# Tuning a nanobody against a helix-turn-helix regulator

The target was a helix-turn-helix transcriptional regulator from Enterobacterales.

Target sequence: MDKKYKIIRAREVMNLIGFRARSSFDYFYKDPENHFPAPVNITKSRYGWVSSEVDAWLAERLEARGRNNPGKDA

Starting nanobody, numbered sequentially along the chain: QVQLQESGGGVVGPGGSLRLACAFSGRADDYPVMAWFRQTPGEERDFVAAIFRLTGSSSYGDFVEGRFTITRDNAKNTVNLQMNFLKPEDTADYYCAALRVRTPFDMRLYWGQGTQVTVSS

All structures and outcomes here were predicted rather than measured, so real binding may differ.

## Trial 1

The first mutation was T to S at position 55, in the binder's CDR2 loop. The starting design had no reliable pose, so the threonine's contacts were unknown. Predicted affinity stayed about the same. Removing a methyl group did not settle the pose, and the start remained the working design.

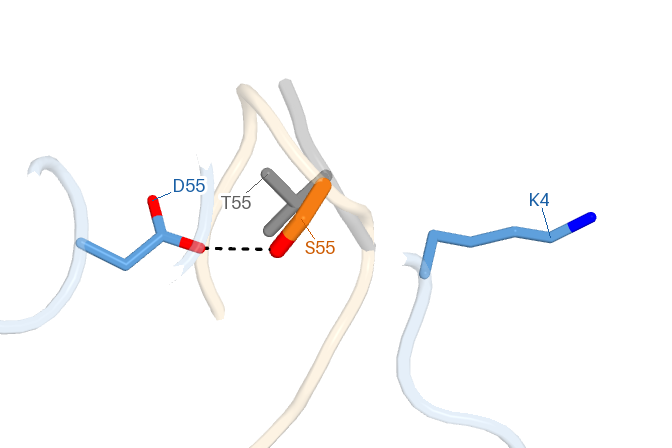
T to S at position 55 near target K4 and D55, with the old binder laid onto the new pose, the old side chain gray, the new one orange and target residues blue. Only one of the repeated predictions is pictured each time, with dashes for its possible hydrogen bonds; some don't hold up in repeat predictions, and the text doesn't count them.

## Trial 2

This trial paired T to W at position 55 with L to Y at position 99, in CDR3. Neither old residue had known contacts. With both mutations present, the binder's hold was expected to loosen, and they were dropped. The pose stayed too uncertain to explain why.

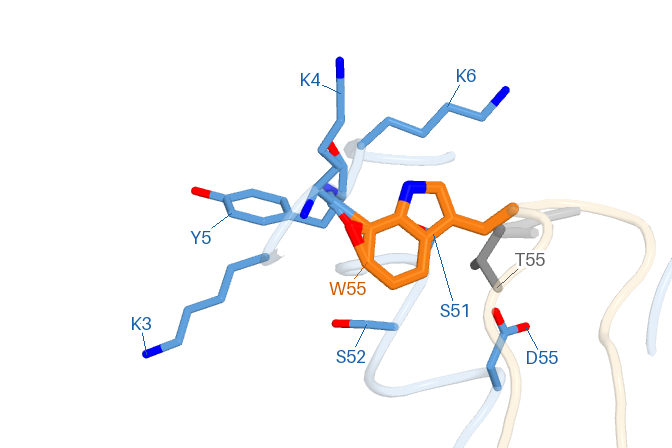
T to W at position 55 near target K4, K6, S51 and D55, with the old binder laid onto the new pose.

## Trial 3

Three residues without known partners changed: L to S at position 54, P to A at 104 and L to I at 109. The computed effect on binding was unfavorable, so none was kept. No dependable pose emerged to suggest a cause.

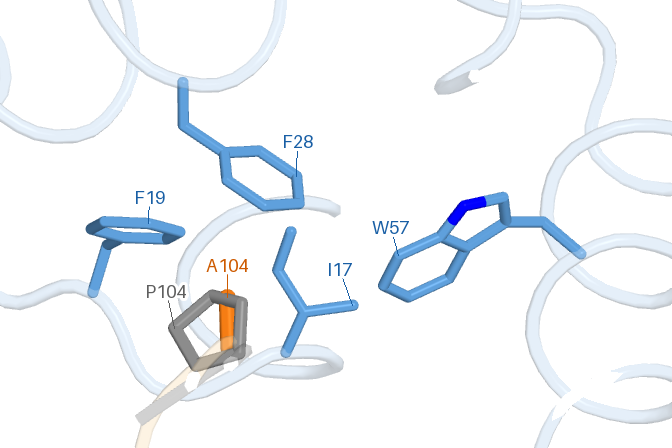
P to A at position 104, with target I17, F19, F28 and W57.

## Trial 4

Next came F to Q at position 52, P to L at 104 and F to Y at 105, all at sites with unresolved contacts. Predicted affinity worsened, and the set was discarded. The binder still could not be placed reliably.

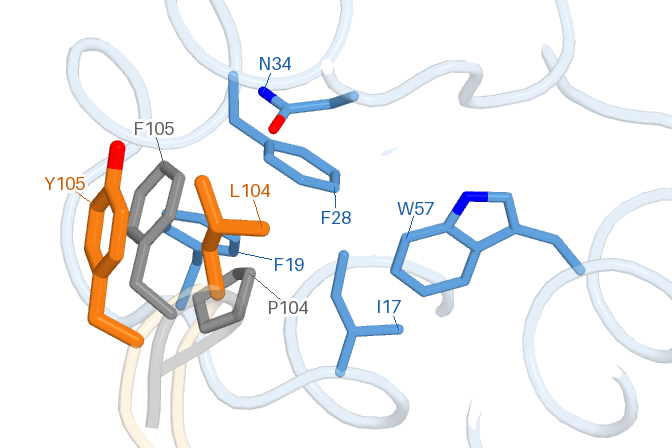
P to L at position 104 and F to Y at 105, with target I17, F19, F28, N34 and W57.

## Trial 5

F to Q at position 105 replaced an aromatic ring, its partners unknown, with a polar amide. The modelled hold barely changed. The pose remained uncertain, and the working design kept F105.

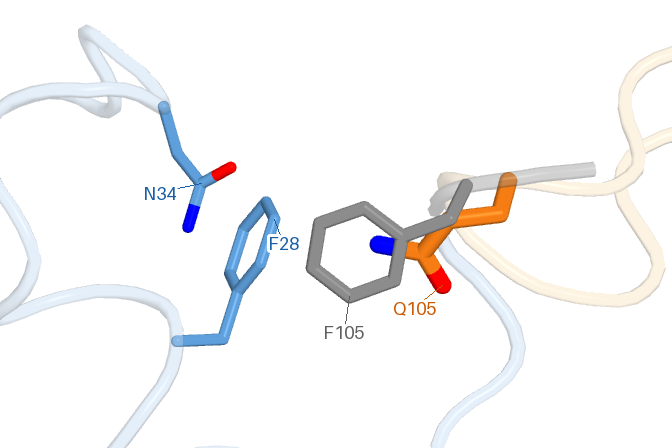
F to Q at position 105, with target F28 and N34.

## Trial 6

This trial combined R to S at position 53, V to L at 101 and T to F at 103, again without established contacts. The predicted effect on binding was roughly neutral. The more hydrophobic CDR3 brought no clear pose, and nothing was carried forward.

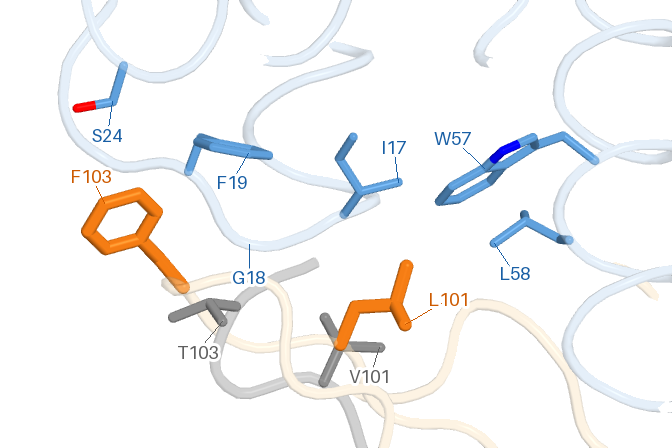
V to L at position 101 and T to F at 103, with target I17, F19, W57 and L58.

## Trial 7

Two CDR2 neighbors with unknown contacts changed: F to Y at position 52 and R to N at 53. Computed affinity was essentially maintained. The binder's placement stayed doubtful, and the working design stood.

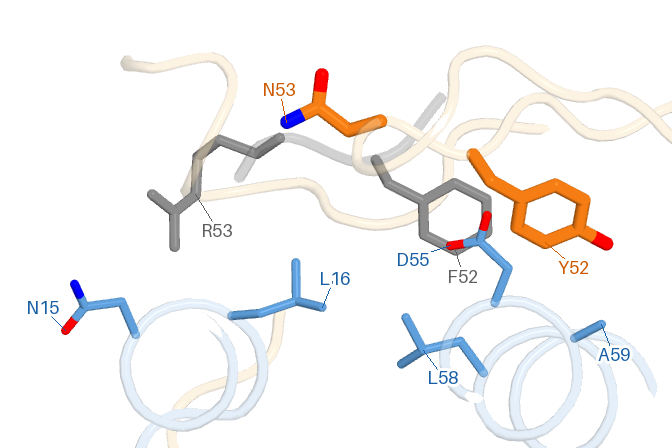
F to Y at position 52 and R to N at 53, with target N15, L16, D55, L58 and A59.

## Trial 8

P to A at position 32, in CDR1, accompanied F to Y at 52. Neither old residue had assignable contacts. With this pair, the binder's hold was predicted to tighten, and both entered the working design.

A credible pose appeared, with binder A32 against target L58 and binder Y52 against target D55 and A59, all on one helix. Tyrosine had not helped in trial 7, so removing the rigid proline may have let the loops fit, although the earlier change at 53 could have masked a benefit.

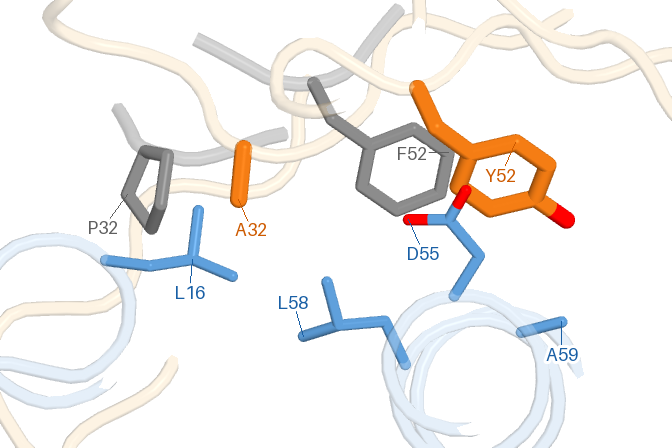
P to A at position 32 and F to Y at 52, with target L16, D55, L58 and A59.

## Trial 9

Y to M at position 52 replaced the ring resting on target D55 and A59. The modelled effect on binding was unfavorable, so tyrosine stayed. The pose became uncertain again, suggesting that a flexible chain could not support it as a flat ring did.

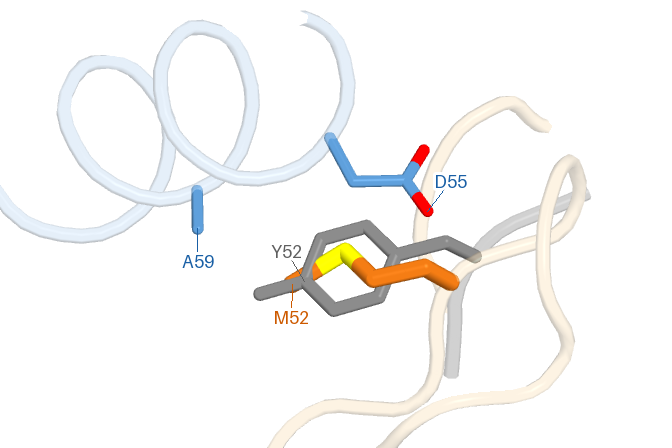
Y to M at position 52, with target D55 and A59.

## Trial 10

T to S at position 55 returned, this time with the threonine hydrogen-bonded to target D55. Predicted affinity improved greatly, and serine joined the working design.

Serine kept that bond. Binder Y52 gained contact with target L58, while binder S57 lost its hydrogen bond to target D55. Shedding the methyl group may have let CDR2 sit more snugly on the helix. The same mutation had done little in trial 1, so its value apparently depended on the changes from trial 8.

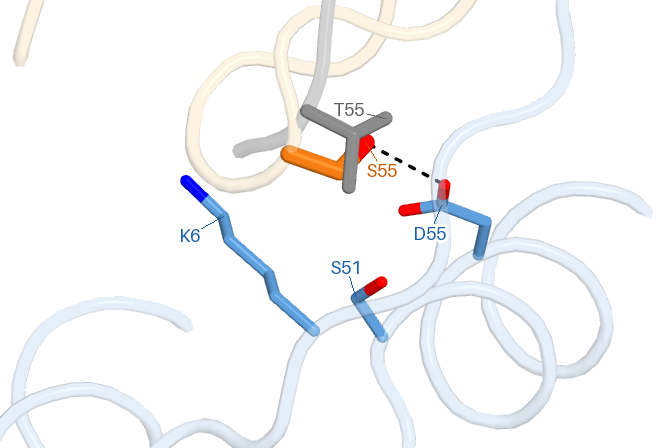
T to S at position 55, with target K6, S51 and D55.

## Trial 11

V to F at position 101 came with F to Q at 105. The valine had touched target I17, and the phenylalanine target F28. The binder's hold was expected to stay much the same, and neither mutation was kept.

Binder F101 reached target I17, W57 and L58, while Q105 found no lasting partner. Binder A32 lost target L58, and binder P104 traded target I17 and F28 for G18. The gains and losses may have cancelled.

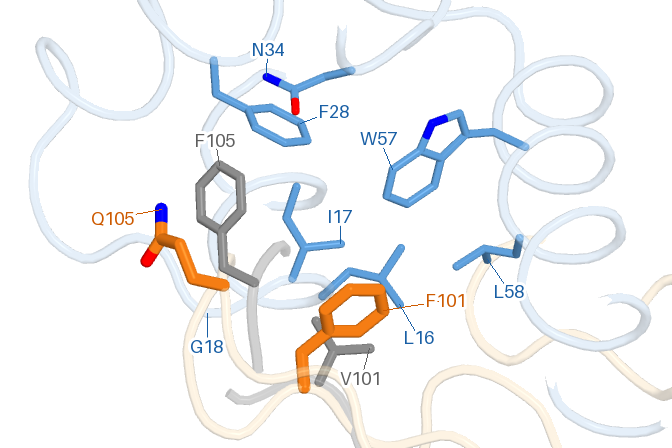
V to F at position 101 and F to Q at 105, with target I17, F28, W57 and L58.

## Trial 12

P to G at position 104 changed a CDR3 residue nestled among target I17, F19, F28 and W57. The computed effect on binding was unfavorable, and proline stayed.

Glycine formed a backbone-to-backbone hydrogen bond with target I17, and binder F105 and W111 picked up target F19 and N69, respectively. These gains probably could not replace the proline ring's fit against a hydrophobic patch, or its stiffening of the loop.

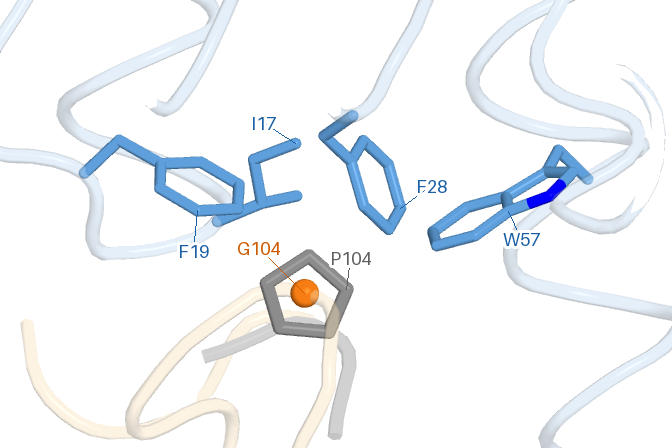
P to G at position 104, with target I17, F19, F28 and W57.

## Trial 13

This trial made L to I at position 54, S to R at 55 and S to G at 59. Binder L54 had touched target I8, E12 and L16, with a backbone hydrogen bond to K6. Binder S55 had bonded to target D55, while S59 had no regular partner.

Predicted affinity fell sharply, and all three were dropped. The pose was no longer reliable. Arginine may have been too bulky, or isoleucine's branching a poor fit, but no single mutation could be blamed.

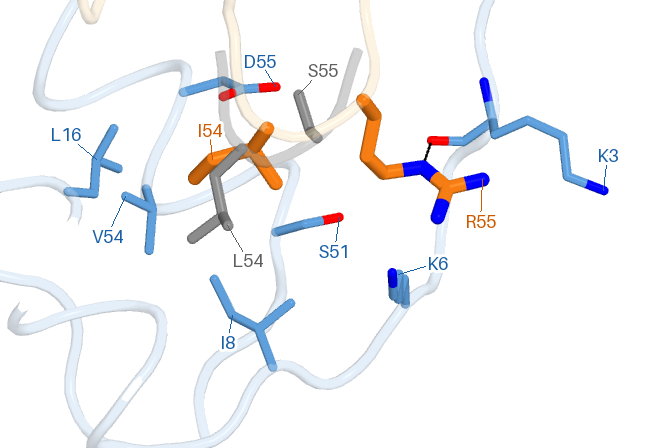
L to I at position 54 and S to R at 55, with target K6, I8, L16 and D55.

## Trial 14

The mutations were S to G at position 57, R to E at 100 and F to Q at 105. Binder S57 had grazed target K4 and D55, binder R100 had no consistent contact, and binder F105 had leaned on target F28. With all three present, the hold was predicted to tighten, and they entered the working design.

Binder G57 only brushed target D55, binder Q105 skimmed target F28 and N34, and E100 remained unengaged. Binder P104 lost target I17. These contacts did not explain the gain. Q105 had appeared in two neutral trials, hinting that glycine's flexibility or the charge reversal mattered, but neither was tested alone.

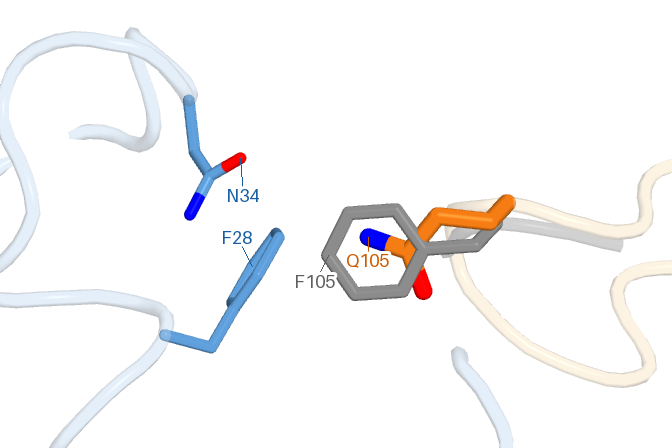
F to Q at position 105, with target F28 and N34.

## Trial 15

Y to V at position 52 was paired with L to V at 54. The tyrosine had covered target D55, L58 and A59, and the leucine target I8, E12 and L16. The modelled effect on binding was strongly unfavorable, and both mutations were discarded. No trustworthy pose remained, perhaps because the valines were too short to reach those surfaces.

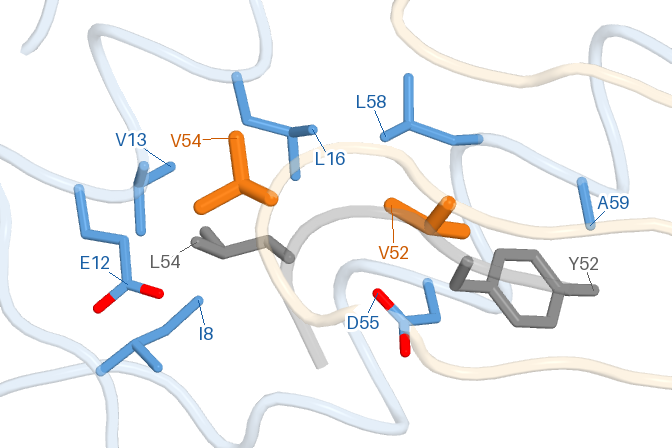
Y to V at position 52 and L to V at 54, with target I8, E12, L16, D55, L58 and A59.

## Trial 16

A to T at position 28 altered a CDR1 residue with no persistent target contact. Predicted affinity was about level, and alanine stayed. Binder P104 regained target I17, but the threonine found no stable partner, probably because it lay outside the interface.

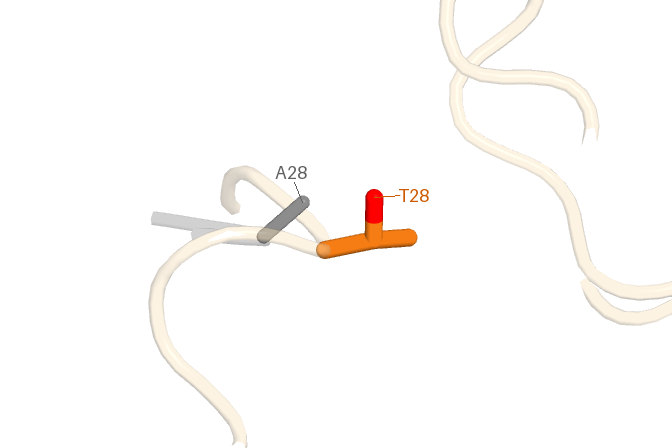
A to T at position 28, with no target residue close enough to draw.

## Trial 17

Y to N at position 52 put a small amide in place of the ring lying across target D55, L58 and A59. The binder's hold was expected to loosen greatly, so tyrosine was retained. The pose again became uncertain, suggesting that polarity could not substitute for a broad packing surface.

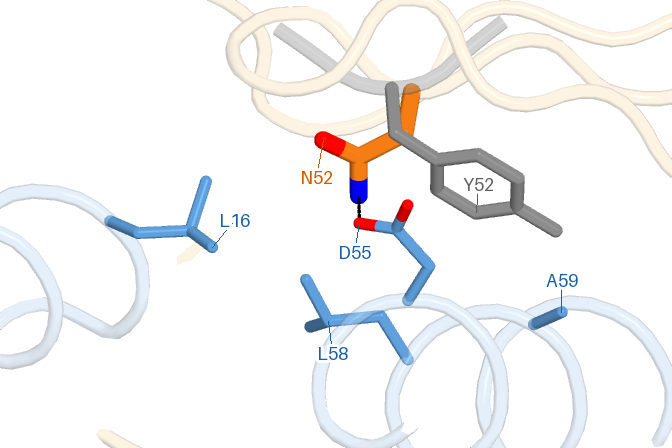
Y to N at position 52, with target L16, D55, L58 and A59.

## What this target wants

The best design came from trial 14, with far better predicted binding than the start and a moderately confident interface. It carried P to A at position 32, F to Y at 52, T to S at 55, S to G at 57, R to E at 100 and F to Q at 105.

Final sequence: QVQLQESGGGVVGPGGSLRLACAFSGRADDYAVMAWFRQTPGEERDFVAAIYRLSGGSSYGDFVEGRFTITRDNAKNTVNLQMNFLKPEDTADYYCAALEVRTPQDMRLYWGQGTQVTVSS

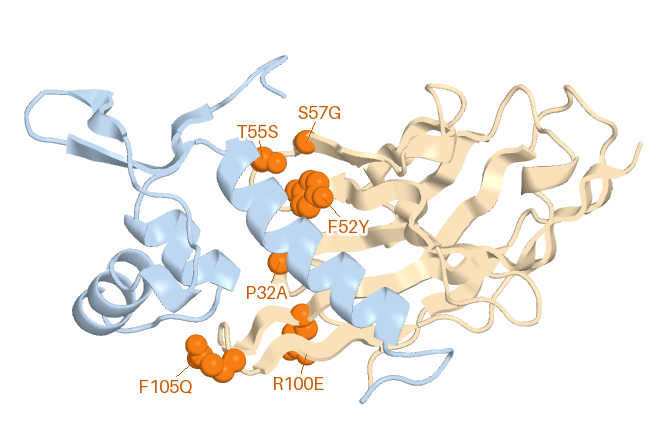
The final complex, with the target pale blue, the binder pale orange and side chains that differ from the start as orange spheres.

The predictions favored mostly hydrophobic packing on the target's helices, plus a small polar anchor. In CDR2, that meant tyrosine at 52 across target D55, L58 and A59, leucine at 54 against target I8, E12 and L16, and serine at 55 hydrogen-bonded to target D55. Small alanine at 32 fitted target L16 and L58, while proline at 104 met target F19 and F28.

Binder A35, F37, F47 and L99 gathered around target L62, and binder M107 lay along target W57, R61 and R65, although none was tested alone.

The predictions argued against giving up the ring at 52 or the proline at 104. With less certainty, since the mutations came in groups, they also disfavored isoleucine or valine at 54 and bulky side chains at 55.